Side-chain replacements in a minibinder against a bacterial MmcQ/YjbR protein

The target was a bacterial MmcQ/YjbR family DNA-binding protein: MPRRIPQTLTTVRRLALALPGVEEGPCYGTPGFRVRGKFLARLWEDGETLVVKCGDDERDFRMQADPTTFFTTAHYRGYPTVLVRLTRVRAADLRDILEQAWRRSAPKRLIAEYENRGAGTKRRA

The starting minibinder was: QNLSELTAPQLMLLMIGLEDRDENGELDEEEKKFYKKAKKFDKKFMAVEKILWKKQNGKGIKQ

Structure prediction before any mutation:
Amino acid sequence: MPRRIPQTLTTVRRLALALPGVEEGPCYGTPGFRVRGKFLARLWEDGETLVVKCGDDERDFRMQADPTTFFTTAHYRGYPTVLVRLTRVRAADLRDILEQAWRRSAPKRLIAEYENRGAGTKRRA
Amino acid sequence: QNLSELTAPQLMLLMIGLEDRDENGELDEEEKKFYKKAKKFDKKFMAVEKILWKKQNGKGIKQ
């Protein structure tokens, strides 16, 4: 069995807080993240699952592509979310889904700022 | 609807849903008024959560 390093809340913090305007705080009983007060993600009560803001098409695609990692439940069905098993998700996929959630909720000027500095490599010769 | 009667999971889903619909321009005028009221309530709920959060995390019990 290949060794897998599970993602944790520490990983989520690092990735989410790197996005402009994202703050961590309590989110209905567990740690969560918002961008300018708008929901981004929260840890599920099991401590190993992340609830992430996600449009319907993206959720369906991710669930079809990797159903052991991405899922939903009856409680969350019909809401713009997807559940992510942190013990299974690859770091690159976790980064991508958090960025897509951020783009869905962040103000346009904040996204523009990110593209100026997030794509801005340090071009010091 | 009386926001104080919602459980935390119900409030969470209400806010996620309203927020997304607002972002997509899907709320009518009356729904926008309700969303503004719900945001004020949710902010009060979050203020209480912050107090509890500080008590759990402000003691330096992290490993």

Every structure here was computed, and every verdict on binding is a prediction drawn from a modelled interface rather than a measurement.

The first trial assessed leucine 13 to asparagine, in the binder's first helix, and predicted binding was on par with the starting design. Leu13 had rested against the target's loop residues His75, Tyr76 and Tyr79. Asn13 kept those neighbours and hydrogen-bonded to the side chain and backbone of His75, perhaps making up for lost hydrophobic surface. The replacement was not kept.

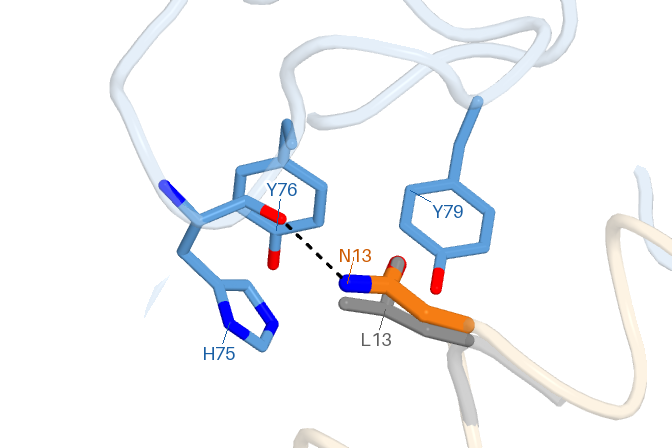
Leucine 13 to asparagine, with the old side chain gray, the new one orange, and target His75, Tyr76 and Tyr79 blue. These views use one predicted model apiece and draw its polar contacts as dashes; only those that persist from model to model count as bonds in the text.

According to the model, glutamate 49 to methionine, in the binder's second helix, probably lowered affinity. Glu49 had lain along target Pro26, Cys27 and Tyr28, hydrogen-bonding to the backbone of Tyr28 and Gly29. The variant could not be placed reliably, but a thioether would be a poor substitute for a carboxylate in those bonds.

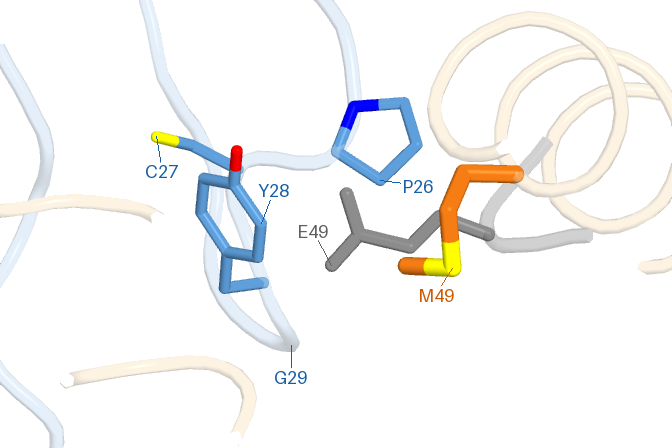
Glutamate 49 to methionine, beside target Pro26, Cys27, Tyr28 and Gly29.

Glutamate 19 to phenylalanine, in the first helix, weakened predicted affinity greatly. Binder Glu19 had touched target Lys38, hydrogen-bonded to the Phe39 backbone and formed a salt bridge with Lys53. No dependable structure emerged, though a phenyl ring could supply neither polar interaction.

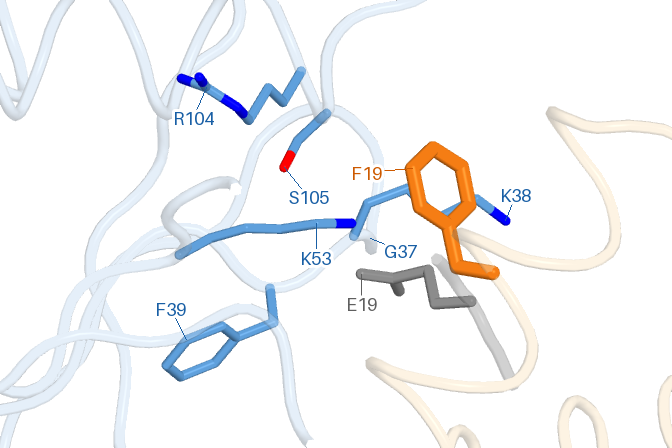
Glutamate 19 to phenylalanine, near target Lys38, Phe39 and Lys53.

What leucine 13 to alanine did was reduce predicted binding. The binder's placement was uncertain, but a methyl group is probably too short to cover target His75, Tyr76 and Tyr79. Since asparagine had been tolerated, reach seemed to matter more here than hydrophobicity alone.

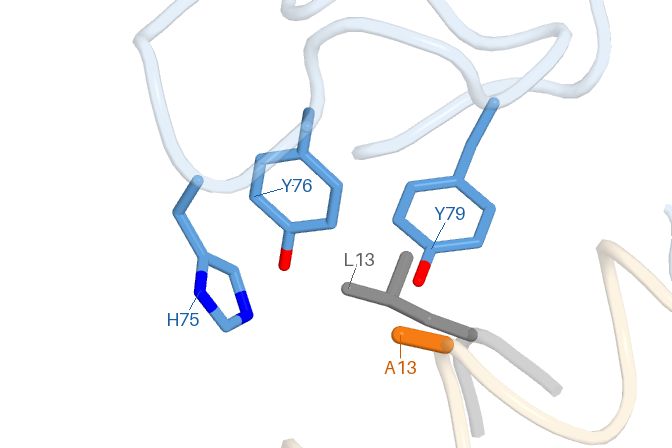
Leucine 13 to alanine, facing target His75, Tyr76 and Tyr79.

The next trial combined leucine 13 to phenylalanine, isoleucine 16 to lysine, glutamate 23 to leucine and aspartate 42 to serine, and the modelled interface was likely far worse than the starting one. Binder Ile16 had sat against target Phe39, Pro80 and Thr81, Glu23 had paired with target Lys38 and Lys53, and Asp42 had hydrogen-bonded to target Tyr28. Putting a charge on a largely nonpolar patch and removing two acids could each have hurt, but no convincing pose was found and no single replacement can be blamed.

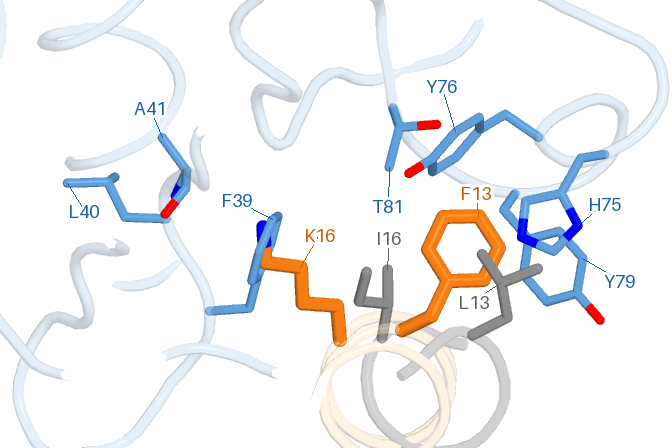
Leucine 13 to phenylalanine and isoleucine 16 to lysine, laid onto the earlier pose near target Phe39, His75, Tyr76, Tyr79 and Thr81.

For proline 9 to phenylalanine, early in the binder's first helix, the model expected binding to rise sharply. Pro9 had only grazed target His75, whereas Phe9 packed against both His75 and Tyr76, and binder Leu13 gave up its His75 contact. The larger ring presumably covered aromatic surface that proline could not reach. This became the best design so far.

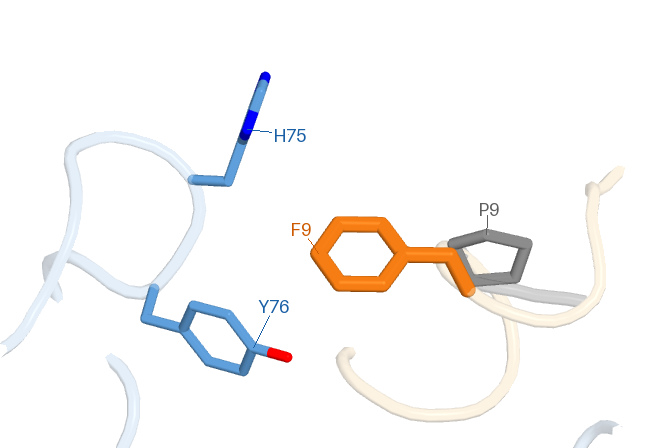
Proline 9 to phenylalanine, beside target His75 and Tyr76.

The variant assessed next carried alanine 8 to methionine, methionine 12 to aspartate, glutamate 23 to aspartate and lysine 62 to tryptophan, and its predicted binding was far weaker than that of the best design so far. Binder Met8 gained packing against target Tyr28, and Trp62, in the binder's tail, found a patch including target Pro31, Leu43 and Glu45. However, binder Asp12 lost methionine's contact with target Tyr76 while forming a salt bridge with Arg42, and the shorter Asp23 held target Lys38 but not Lys53. Those losses may have outweighed the new contacts.

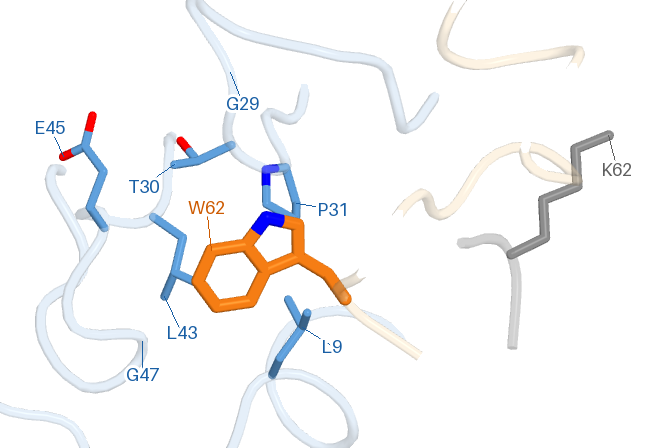
Lysine 62 to tryptophan, with the old binder laid onto the new pose near target Pro31, Leu43 and Glu45.

By the model's account, glutamate 19 to phenylalanine, now in the Phe9 binder, probably lowered affinity a great deal. The ring leaned on target Lys38 and Ser105, but the hydrogen bond to the Phe39 backbone was gone and the binder shifted. Packing apparently could not replace that polar anchor.

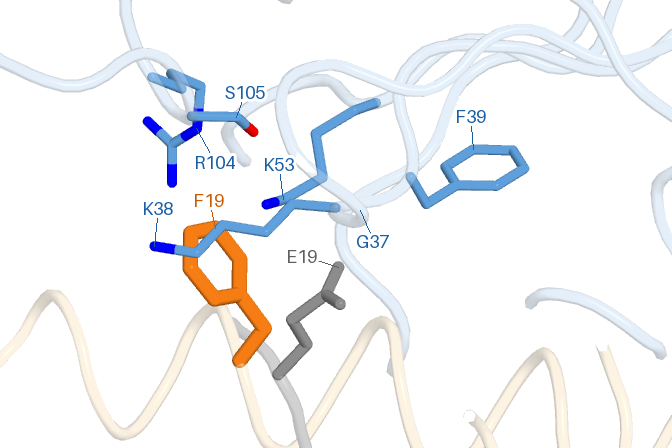
Glutamate 19 to phenylalanine, among target Lys38, Phe39, Lys53 and Ser105.

Alanine 8 to arginine, leucine 11 to lysine, leucine 13 to phenylalanine and glutamate 19 to aspartate together weakened predicted affinity severely. These first-helix replacements left the pose unresolved. They put positive charges where the binder had met target Tyr28, added bulk facing Tyr76 and Tyr79, and shortened the acid that had reached the Phe39 backbone. Any of these could have contributed.

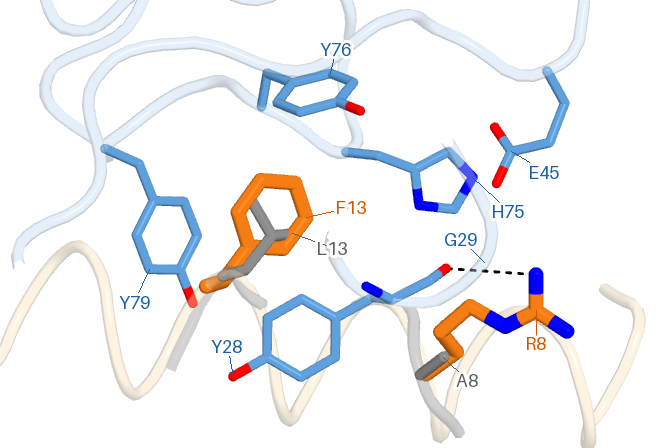
Leucine 13 to phenylalanine and alanine 8 to arginine, with target Tyr28, His75, Tyr76 and Tyr79.

The effect of alanine 8 to serine was to leave predicted binding about where it was. Both small side chains merely brushed target Tyr28, so the added hydroxyl probably had little to gain or disturb. The binder kept Ala8.

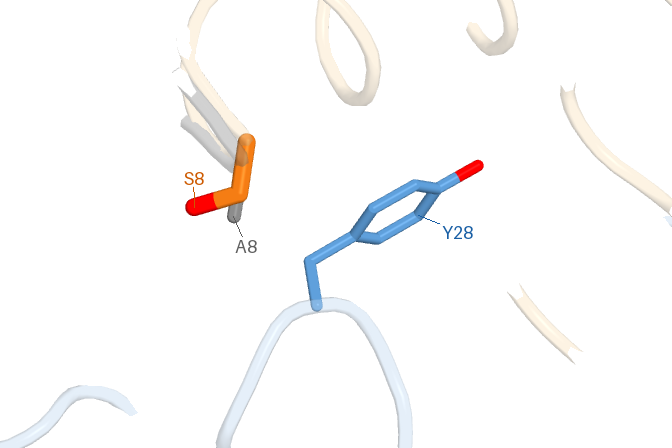
Alanine 8 to serine, near target Tyr28.

With leucine 11 to alanine, one helical turn along, the computed interface was likely much poorer than that of the best design so far. Binder Leu11 had pressed against target Tyr28, while Ala11 made no lasting contact. Covering that ring with a sizeable nonpolar side chain seemed to count for a lot.

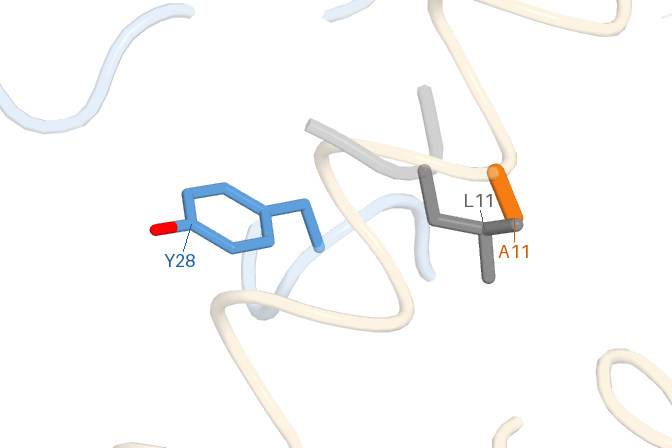
Leucine 11 to alanine, beside target Tyr28.

For isoleucine 16 to phenylalanine, midway along the binder's first helix, the model expected binding to fall steeply. Phe16 still met target Phe39 and Thr81 but lost Pro80. Both side chains are hydrophobic, which suggests that the compact, branched shape of isoleucine fitted this site better.

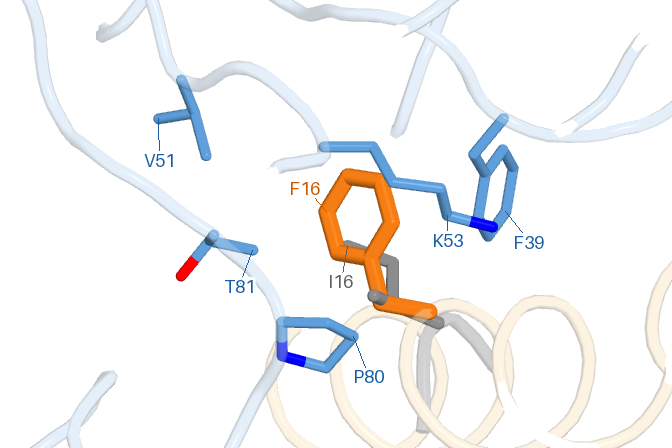
Isoleucine 16 to phenylalanine, among target Phe39, Pro80 and Thr81.

Another trial assessed glutamate 19 to phenylalanine, aspartate 42 to asparagine, leucine 52 to glutamine and isoleucine 61 to proline, and predicted binding was far weaker than that of the best design so far. There was no trustworthy pose to inspect. Binder Asp42 had hydrogen-bonded to target Tyr28, while binder Leu52 and Ile61 had lacked regular partners. Phe19 had been very costly alone and could account for the result, leaving the other effects unknown.

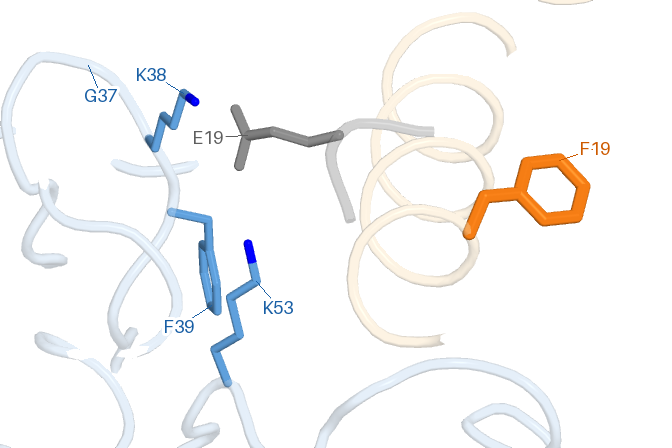
Glutamate 19 to phenylalanine, laid onto the earlier pose beside target Lys38, Phe39 and Lys53.

In the model, glycine 17 to glutamate, arginine 21 to methionine, glycine 60 to leucine and isoleucine 61 to proline together probably boosted affinity. Binder Gly17 had scarcely reached target Tyr79 and Pro80, whereas Glu17 lay against Tyr79. The other three positions made no consistent target contact before or after. Elsewhere, binder Met12 picked up target Phe39, and binder Glu23 gained packing and a hydrogen bond with target Ser105. Replacing glycine may also have steadied the first helix, but the credit belongs to the set, and all four were carried forward.

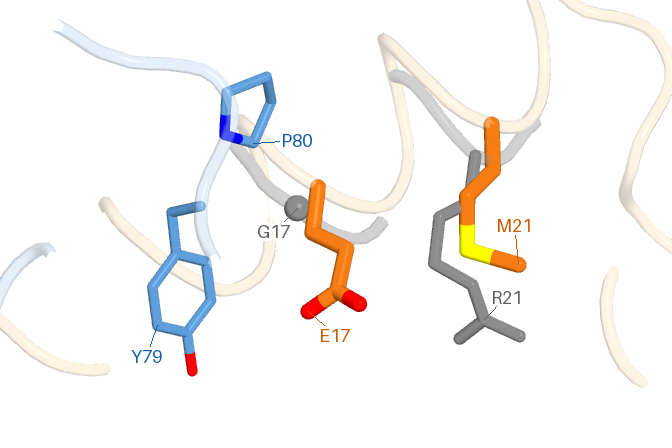
Glycine 17 to glutamate and arginine 21 to methionine, with target Tyr79 and Pro80.

Glutamate 17 to methionine, lysine 40 to alanine, methionine 46 to leucine and valine 48 to arginine left predicted affinity essentially unchanged. Binder Met17 still met target Tyr79, Leu46 still met target Arg34, and binder positions 40 and 48 remained without stable partners. Binder Asp22 gained a salt bridge to target Lys38, but Glu23 lost its bonds to target Lys53 and Ser105, and Met12 lost target Phe39. Gains and losses may have cancelled, and the set was not kept.

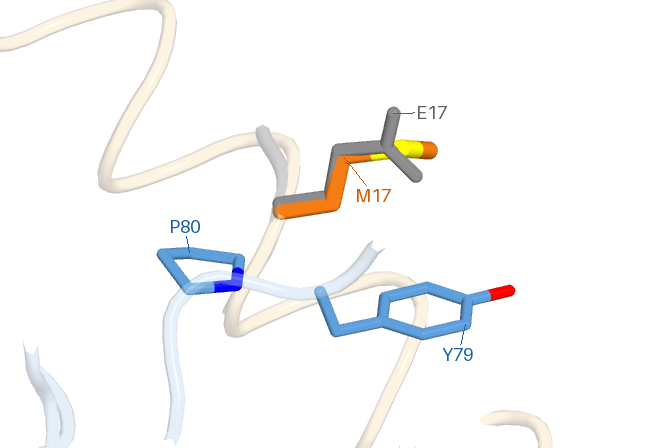
Glutamate 17 to methionine, beside target Tyr79 and Pro80.

What lysine 62 to glycine did, in the binder's tail, was boost predicted binding. Lys62 had had no settled contact, and Gly62 only skimmed target Arg13 and Glu24. The new packing came from its neighbours, with Leu60 settling on target Pro26 and Pro61 on target Glu24. Glycine's backbone freedom plausibly let the tail lie against that strand, and the replacement was kept.

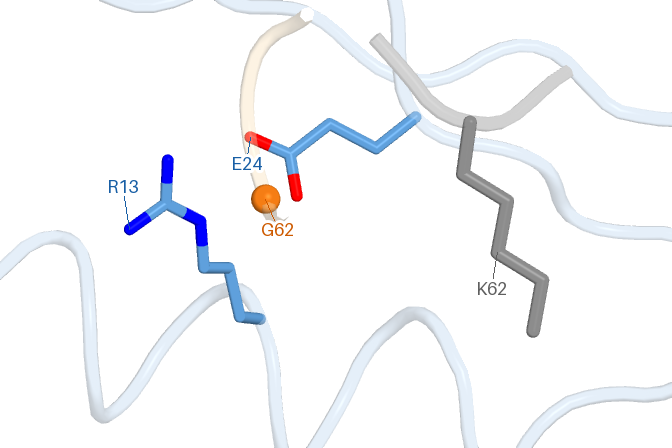
Lysine 62 to glycine, with the old binder laid onto the new pose near target Arg13 and Glu24.

The best design overall carried Phe9, Glu17, Met21, Leu60, Pro61 and Gly62. Its interface was modelled with confidence, and it was predicted to bind far better than the start.

Its sequence was: QNLSELTAFQLMLLMIELEDMDENGELDEEEKKFYKKAKKFDKKFMAVEKILWKKQNGKLPGQ

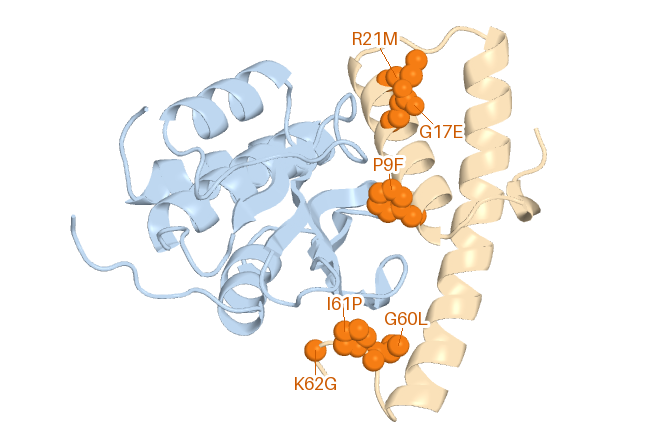
The final complex, with the target pale blue, the binder pale orange and side chains that differ from the start as orange spheres.

The predictions favored a binder whose first helix covered the target's aromatic residues with well-fitted nonpolar side chains. That meant phenylalanine at binder position 9 against target His75 and Tyr76, leucine at 11 against Tyr28, and isoleucine at 16 against Phe39, Pro80 and Thr81. Binder Met12 spanned these patches, though it was never changed alone. Position 13 accepted leucine or asparagine, while position 8 accepted alanine or serine.

Around that core, the predictions favored glutamates at binder positions 19 and 49, bonding to the target backbone at Phe39 and at Tyr28 and Gly29 respectively. The case for binder Glu23, facing target Lys38 and Lys53, and Asp42, facing target Tyr28, rested on combined trials only. Glycine at binder position 62 was preferred to lysine, with the tail lying along target Glu24 to Pro26. The changes to avoid, on these predictions, were trimming binder Leu11 or Leu13 to alanine, enlarging Ile16 to phenylalanine, and trading either backbone-binding glutamate for a hydrophobic residue.